The target is a DUF3179 domain-containing protein, or possibly one domain of it.

Target sequence: MYAESLSSPLQGRVVYREGDLAFDFEPSDLADLRRRRFEVGTLVAETLSVEVGLPQGIILYAWGYSPWQAWLTVPGAPVDVVDGVVMIDPEGIVPGVGFSLQKDESDVWWTQYDPESGWCNVTNGRRDAVATRVATDTVIGTDETGITSVWLRPTFLP

Starting minibinder sequence: FEDRLEIIIEQLQNLARYFSEEEKEEFEKLKKDLKEKGKEEGLDNRAFREKLADFLVKYYKRRR

The two are predicted to dock like this:
């Protein structure tokens, strides 16, 4: 079982580029990033990407399109957050091919934003049973079925 | 950053089964516009990004 040596969040900066309508993650410790993956896979919810270190299945960070014009203003921040590693089953994840988190047409993901806390929550409406900080300003919500949310606290850039 | 534009188009292709008929038509035009971006008769980068943004906003608002 791999991952017991990776208890610290991946260091970096979450940004949201308003002109691109996109989140990005700028890692600041490239050696740590390299330790978490031999190869990279991608999970996708709508147009948001969640990068996964392979072959272990370690969640790395998120990036991708989320148009701010469609965000919903909803108060909230991740609660009961612990630092850690989120491991997913890497079976079926092929480098270069996005693996959809959406089960069918009715599985819709959207972004909620709380301007008071600065947190964005990319979610399909399911409750987080566990909230894990995997990278700077990046919290992954999970339950017994999988990922329920991607929380991001960006620095907003033009 | 052009690599990111190819990636978003691929992601939208995977979402295309959820598009309305209007969105499918607009997406085909968007793919053609990407191929021609920067060419003499194609859109410049700013114009293309505006079309992409409009498509994304409409899609997200319709789904929500």
């Amino acid at each position: 079982m791999y991952a017991e040596s990776l208890s610290s969040p991946l260091q970096g900066r979450v940004v949201y580029r308003e002109g691109d309508l996109a989140f990005d993650f700028e890692p600041s410790d490239l050696a740590d990033l390299r330790r978490r993956r031999f190869e990279v896979g991608t999970l996708v919810a709508e147009t948001l990407s969640v990068e996964v270190g392979l072959p272990q299945g370690i969640i790395l960070y998120a990036w991708g399109y989320s148009p701010w014009q469609a965000w919903l203003t909803v108060p909230g921040a991740p609660v009961d957050v612990v630092d850690g590693v989120v491991m997913i089953d890497p079976e079926g994840i092929v480098p270069g091919v996005g693996f959809s988190l959406q089960k069918d047409e009715s599985d819709v993901w959207w972004t909620q934003y709380d301007p008071e806390s600065g947190w964005c929550n990319v979610t399909n409406g399911r409750r987080d049973a566990v909230a894990t900080r995997v990278a700077t300003d990046t919290v992954i919500g999970t339950d017994e079925t999988g990922i329920t949310s991607v929380w991001l606290r960006p620095t907003f850039l033009p | 950053f052009e690599d990111r534009l190819e990636i978003i188009i691929e992601q939208l292709q995977n979402l295309a089964r959820y598009f309305s008929e209007e969105e499918k038509e607009e997406f085909e035009k968007l793919k053609k516009d990407l191929k021609e971006k920067g060419k003499e008769e194609g859109l410049d980068n700013r114009a293309f990004r505006e079309k992409l943004a409009d498509f994304l906003v409409k899609y997200y608002k319709r789904r929500r």

No experiment stands behind the structures and binding outcomes described here; all are computed predictions.

## Round 1: positions 12, 56 and 60

Predicted affinity for the Leu12Val, Leu56Phe, Tyr60Lys variant goes up, and it becomes the incumbent. On the binder's third helix, Lys60 gives up the tyrosine's hydrogen bonds to target Thr47 but forms a salt bridge with Glu46, hydrogen-bonds to the Trp109 backbone and lies against Trp110. Phe56 extends the leucine's contact with target Tyr65 to Thr47, Pro67 and Ala70, while Val12, on the first helix, gains contact with Tyr65. Charge pairing and fuller packing plausibly both help, although the pose also shifts and no substitution can be credited alone.

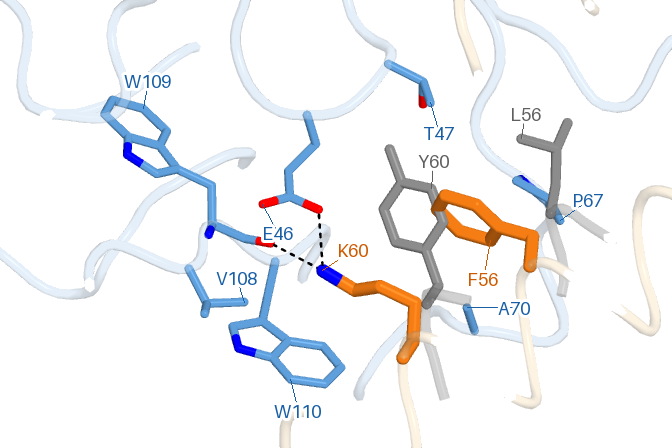
Tyr60Lys and Leu56Phe near target Glu46, Pro67 and Trp110, with old side chains gray, new ones orange and target residues blue. The close-ups each come from a single predicted structure, whose polar contacts are dashed; a bond that most other predictions lack is treated as absent in the text.

## Round 2: positions 11 and 52

The Gln11Met, Leu52Ile variant is compared with the incumbent, and its predicted binding is judged far worse. Met11 keeps the glutamine's neighbors but cannot reproduce its hydrogen bonds to target Ser49 and the Tyr65 backbone. Ile52 only grazes Tyr65, against which the leucine rested. Unsatisfied polar groups and looser packing may both contribute.

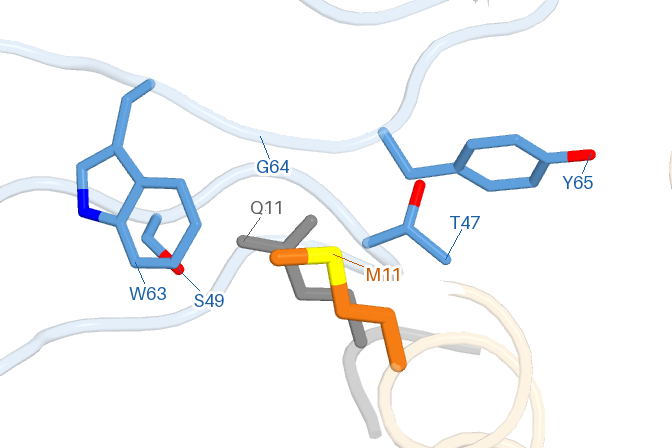
Gln11Met among target Thr47, Ser49, Trp63 and Tyr65.

## Round 3: positions 7 and 49

In the Ile7Pro, Arg49Leu variant, the modelled association with the target is about as strong as in the incumbent, which stays. Pro7 still meets target Trp63, and its place early in the helix may limit the usual penalty for proline. Leu49 replaces a salt bridge to target Asp20 with simple contact, suggesting that this charge pair is dispensable.

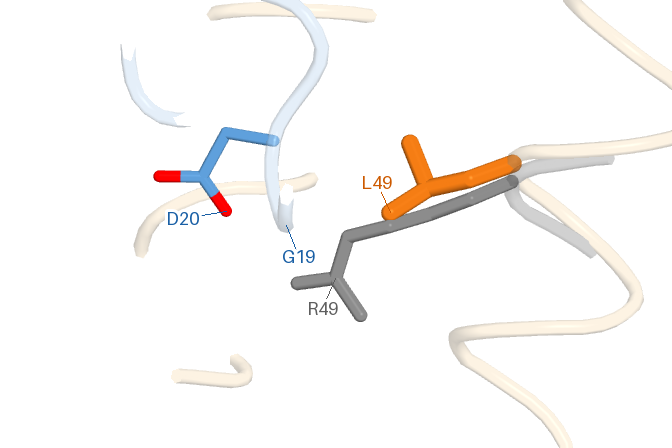
Arg49Leu beside target Gly19 and Asp20.

## Round 4: positions 8, 17 and 59

Predicted affinity for the Ile8Leu, Arg17Leu, Tyr59Trp variant goes down. Leu8 keeps contact with target Tyr65 and adds Asp20, while Trp59, like the tyrosine, hardly reaches Glu46. Leu17 loses the arginine's hydrogen bond to target Ser100, and binder Arg63 loses its own to the Glu105 backbone. These polar losses may matter, but their shares cannot be separated.

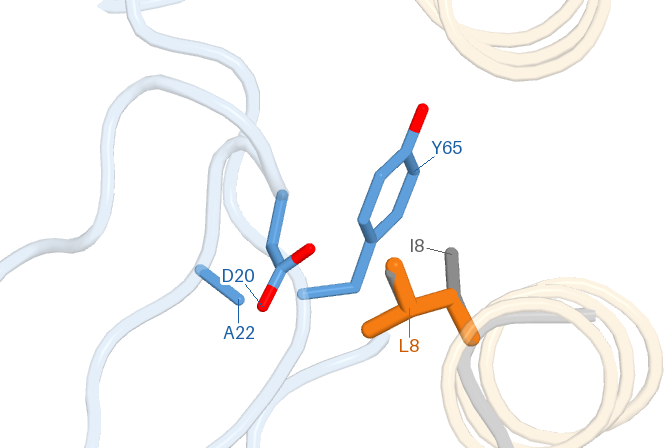
Ile8Leu near target Asp20, Ala22 and Tyr65.

## Round 5: positions 18, 57 and 60

The Tyr18Ile, Val57Ile, Lys60Glu variant is predicted to bind far worse than the incumbent. It cannot be placed reliably on the target, so its contacts are unknown. Tyr18 previously lay against target Asp104 and Glu105, and Val57 against Gln69 and Ala70. The likeliest cause is Glu60, which substitutes a like charge for the partner of target Glu46.

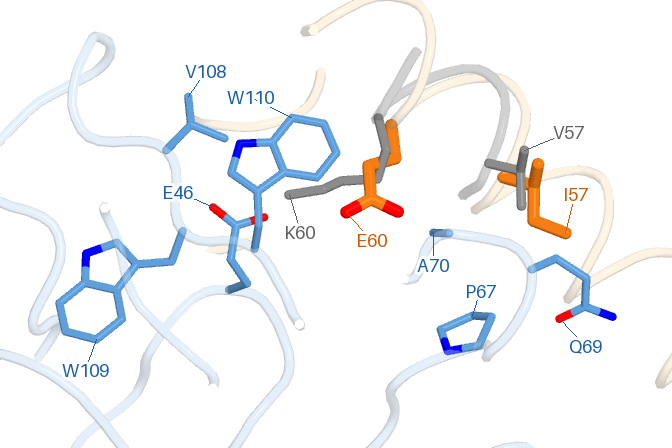
Lys60Glu and Val57Ile, laid onto the earlier design's pose, near target Glu46, Gln69 and Ala70.

## Round 6: positions 8 and 14

In the Ile8Ala, Asn14His variant, the modelled association is stronger than in the incumbent, which it replaces. Both first-helix positions keep their target partners, Tyr65 for Ala8 and Val44 for His14. Elsewhere, binder Tyr18 gains target Gln102 and Arg63 gains Trp110, while Phe56 trades Tyr65 for Glu46 and Arg49 loses its salt bridge. The smaller alanine may let the helices settle differently, but the contacts offer no clear explanation.

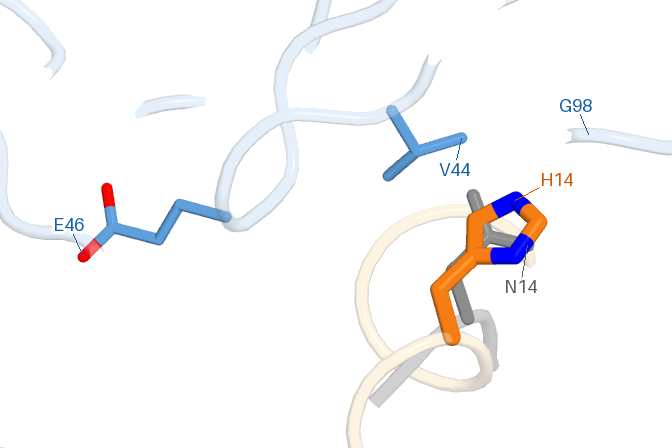
Asn14His beside target Val44, Glu46 and Gly98.

## Round 7: positions 17, 18 and 46

Predicted affinity for the Arg17Lys, Tyr18His, Arg46Met variant stays about the same, and the incumbent is kept. Lys17 loses the hydrogen bond to target Ser100, whereas His18 forms new ones with Gln102 and Glu105, perhaps in compensation. Binder position 46 has no lasting target contact with either side chain.

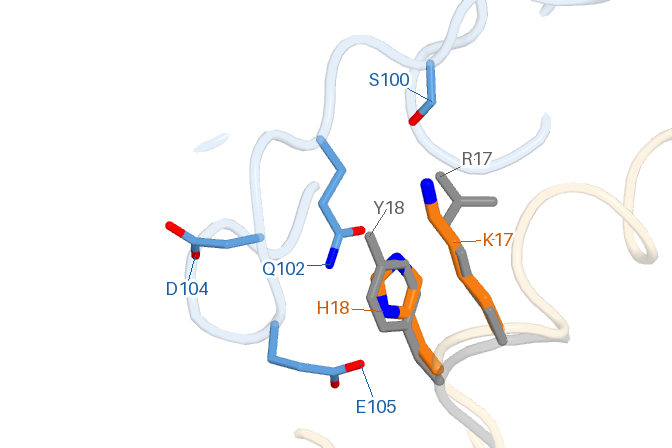
Tyr18His and Arg17Lys near target Ser100, Gln102, Asp104 and Glu105.

## Round 8: positions 4, 14 and 56

The Arg4Lys, His14Phe, Phe56Glu variant is judged far worse than the incumbent in predicted binding. No dependable binding mode emerges. Lys4 retains the charge with which the arginine paired with target Asp20 and Asp24, and Phe14 enlarges the ring that faced Val44. Glu56 seems the most disruptive, since it would put an acid against target Pro67, Ala70 and the already negative Glu46.

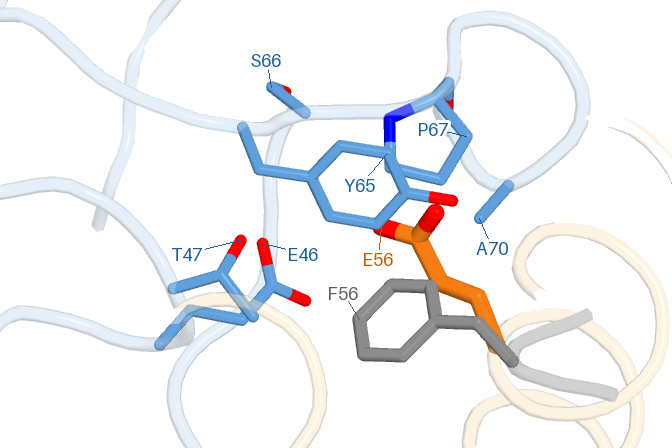
Phe56Glu, laid onto the earlier design's pose, near target Glu46, Thr47, Pro67 and Ala70.

## Round 9: positions 15 and 61

In the Leu15Asn, Lys61Gln variant, the computed association is weaker than in the incumbent. Binder position 61 is out of steady contact before and after, which points toward position 15. Asn15 exchanges the leucine's packing against target Glu46 for a hydrogen bond to its backbone. That bond may not repay the lost nonpolar contact and asparagine's poorer helix propensity.

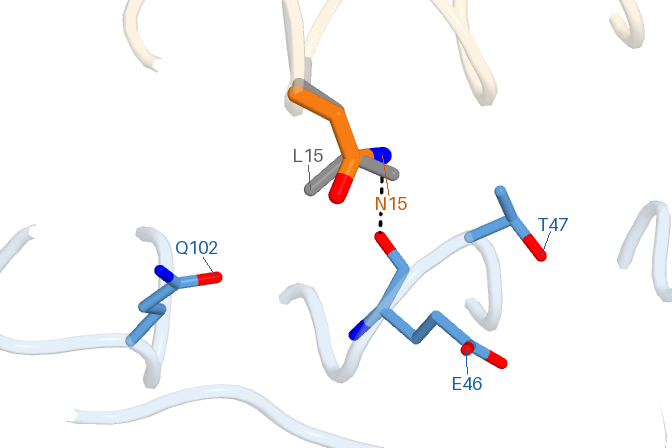
Leu15Asn beside target Glu46, Thr47 and Gln102.

## Round 10: positions 8 and 46

Predicted affinity for the Ala8Asp, Arg46Leu variant goes down. Asp8 still touches target Tyr65 but brings a negative charge near Asp20, and binder Arg4 loses its salt bridge to that residue. Leu46 makes only glancing contact with target Gly19, so the aspartate is the more plausible cause.

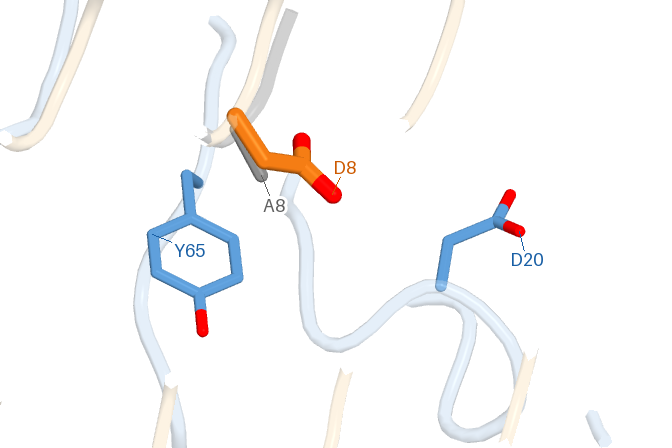
Ala8Asp near target Asp20 and Tyr65.

## Round 11: positions 18 and 60

The Tyr18His, Lys60Leu variant is set against the incumbent, and its predicted binding is far worse. His18 hydrogen-bonds to the target backbone at Gln102 and Glu105, and this substitution was tolerated in round 7. Suspicion therefore falls on Leu60, which forfeits the salt bridge to target Glu46, the hydrogen bond to Trp109 and the contact with Trp110.

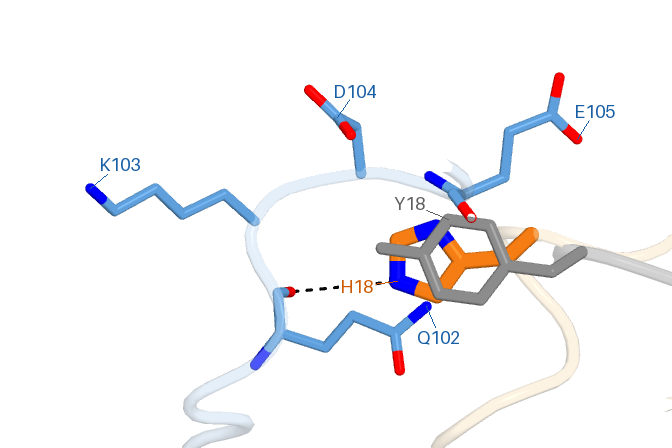
Tyr18His beside target Gln102, Lys103, Asp104 and Glu105.

## Round 12: positions 32 and 63

In the Lys32Gln, Arg63Leu variant, the modelled association is about as strong as in the incumbent, which remains. Position 32, on the binder's second helix, lies outside the interface. Leu63 drops the hydrogen bond to the target Glu105 backbone but keeps Trp110 and adds Val108, so nonpolar contact apparently serves equally well here.

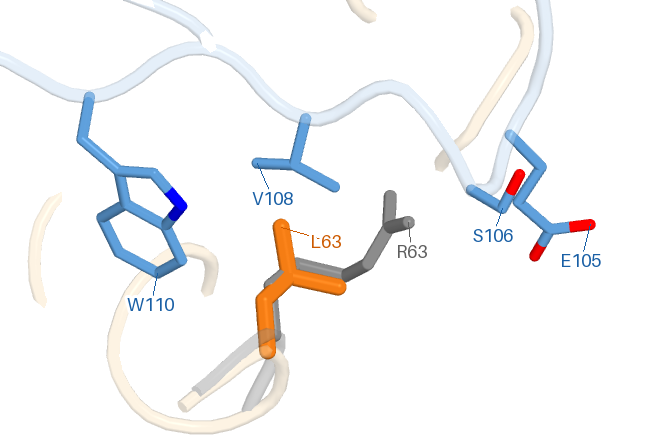
Arg63Leu near target Glu105, Val108 and Trp110.

## Round 13: positions 14, 17 and 56

Predicted affinity for the His14Phe, Arg17Asn, Phe56Arg variant falls sharply. The complex is too uncertain for contacts to be read. Arg56 would bring a charge into the largely nonpolar site at target Pro67 and Ala70, and Asn17 may be too short to reach Ser100. Phe14 also appeared in round 8, so a poor fit against target Val44 cannot be excluded.

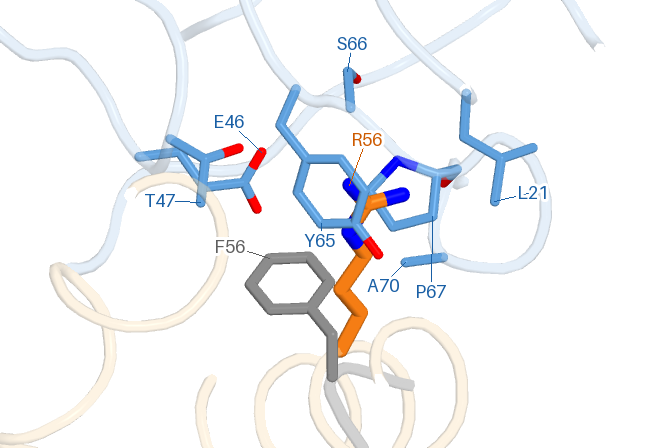
Phe56Arg, laid onto the earlier design's pose, near target Glu46, Tyr65, Pro67 and Ala70.

## Round 14: positions 63 and 64

The Arg63Leu, Arg64Gln variant is judged roughly equivalent to the incumbent in predicted binding and is not carried forward. Leu63 again lies against target Val108 and Trp110, and Gln64 preserves the terminal arginine's contact with Trp110. The binder's C-terminus thus appears not to need either positive charge.

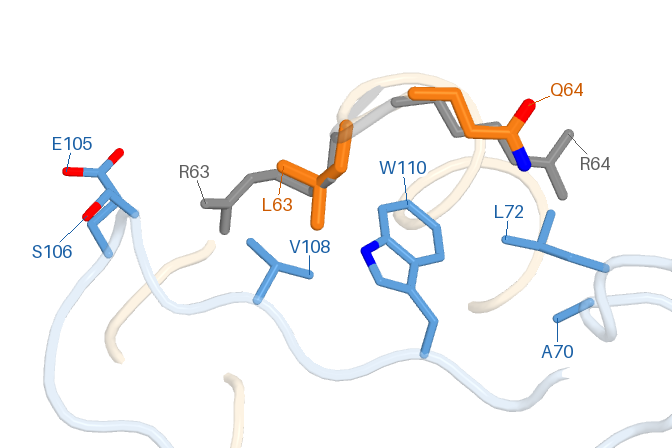
Arg63Leu and Arg64Gln near target Leu72, Val108 and Trp110.

## Round 15: positions 15 and 60

In the Leu15Tyr, Lys60Glu variant, the computed association is far weaker than in the incumbent. Tyr15 maintains the leucine's contact with target Glu46. Glu60, however, sets a like charge beside Glu46 and loses the lysine's contacts with Trp109 and Trp110, supporting the repulsion inferred in round 5.

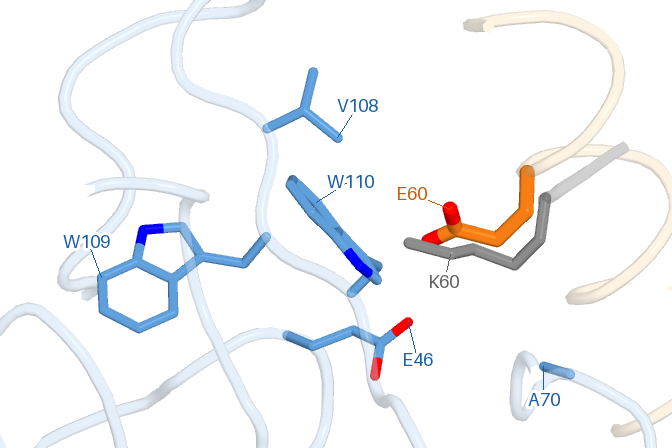
Lys60Glu near target Glu46, Trp109 and Trp110.

## Round 16: positions 11, 14 and 52

Predicted affinity for the Gln11Phe, His14Glu, Leu52Met variant drops steeply. Phe11 occupies the glutamine's site without its hydrogen bonds to target Ser49 and Tyr65. Glu14 lets go of target Val44, and Met52 scarcely reaches Tyr65. As in round 2, positions 11 and 52 change together, so their effects remain entangled.

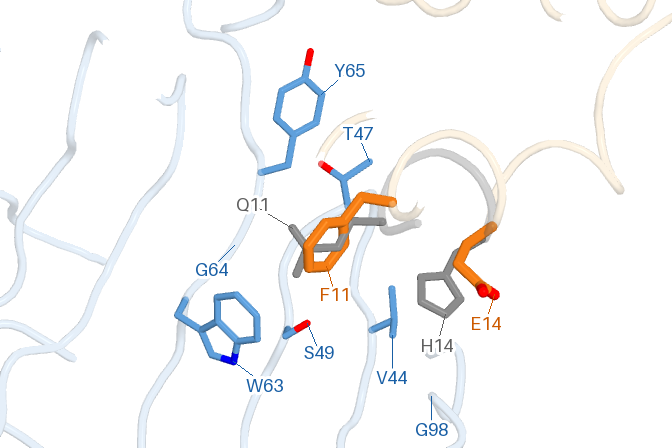
Gln11Phe and His14Glu near target Val44, Ser49, Trp63 and Tyr65.

## Round 17: positions 8, 15 and 56

The Ala8Trp, Leu15Tyr, Phe56Lys variant is predicted to bind far worse than the incumbent. Its position on the target is unresolved. Trp8 may crowd target Tyr65 and Tyr15 adds bulk beside Glu46, while Lys56 removes the ring that covered Pro67 and Ala70.

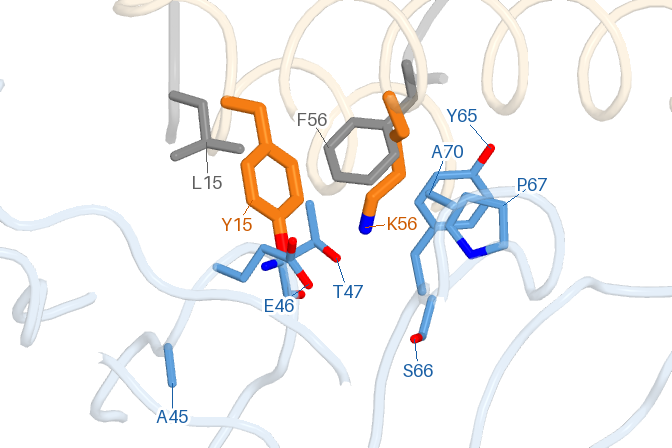
Phe56Lys and Leu15Tyr, laid onto the earlier design's pose, near target Glu46, Thr47, Pro67 and Ala70.

## Round 18: positions 53, 56 and 60

In the Ala53Gly, Phe56Asn, Lys60Val variant, the modelled association is far weaker than in the incumbent. No trustworthy arrangement is found. Asn56 lacks the phenylalanine's nonpolar surface, and Val60 cannot pair with target Glu46. Gly53 may also loosen the helix where the alanine's backbone hydrogen-bonded to target Tyr65.

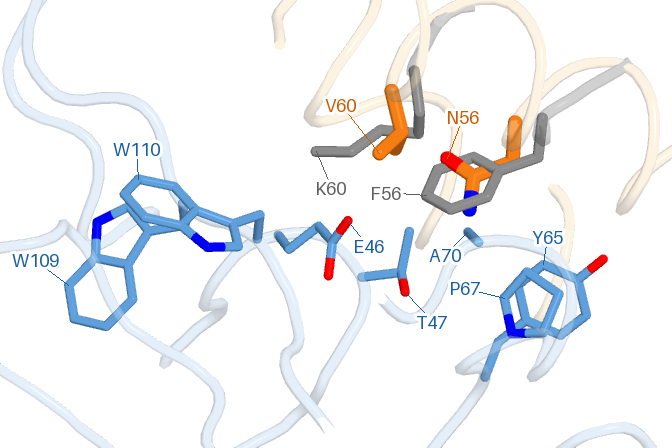
Phe56Asn and Lys60Val near target Glu46, Pro67, Ala70 and Trp110.

## Round 19: positions 52 and 56

Predicted affinity for the Leu52Arg, Phe56Leu variant goes down sharply, with no reliable placement on the target. Leu56 merely restores the starting residue, which had a narrower reach than phenylalanine but was compatible with a modelled complex. Arg52, a long charged side chain where leucine rested on target Tyr65, is therefore likely to share the responsibility.

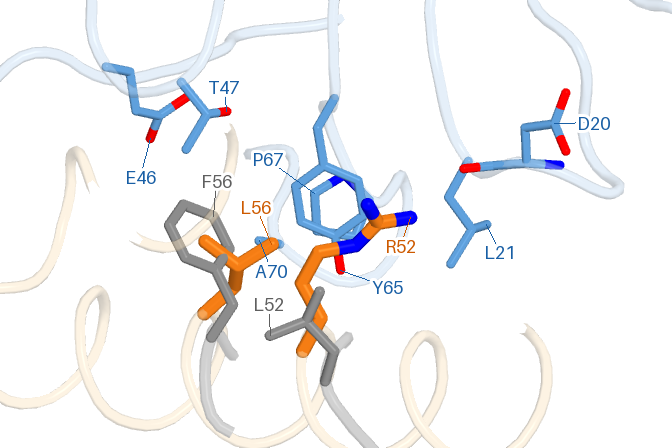
Phe56Leu and Leu52Arg, laid onto the earlier design's pose, near target Asp20, Tyr65, Pro67 and Ala70.

## The final design and the target's preferences

The best design is the round 6 variant, carrying Ile8Ala, Leu12Val, Asn14His, Leu56Phe and Tyr60Lys. It is predicted to bind far better than the starting design, with a confidently modelled interface.

Final sequence: FEDRLEIAIEQVQHLARYFSEEEKEEFEKLKKDLKEKGKEEGLDNRAFREKLADFFVKYKKRRR

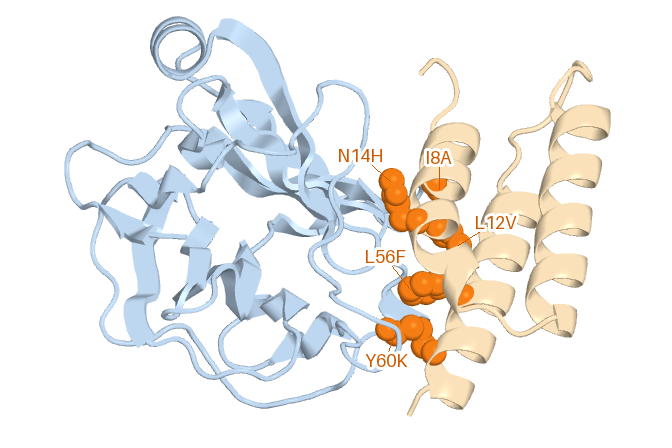
The final complex, with the target pale blue, the binder pale orange and side chains that differ from the start as orange spheres.

The predictions favor a binder whose first and third helices combine nonpolar packing with well-placed polar groups, although most evidence comes from combined substitutions. Binder positions 11, 52, 56 and 60 appear to carry the interface. Gln11 hydrogen-bonds to target Ser49 and the Tyr65 backbone, Leu52 rests on Tyr65, Phe56 covers Pro67 and Ala70, and Lys60 pairs with Glu46 while reaching Trp109 and Trp110.

Around these, the predictions favor a small uncharged residue at binder position 8, valine at 12, histidine at 14 and leucine at 15. Positions 7, 18, 49, 63 and 64 tolerate the alternatives found in the neutral rounds. They disfavor acids facing target Glu46 or Asp20, nonpolar replacements for Gln11 or Lys60, and charged or small polar side chains in the packing site served by positions 52 and 56.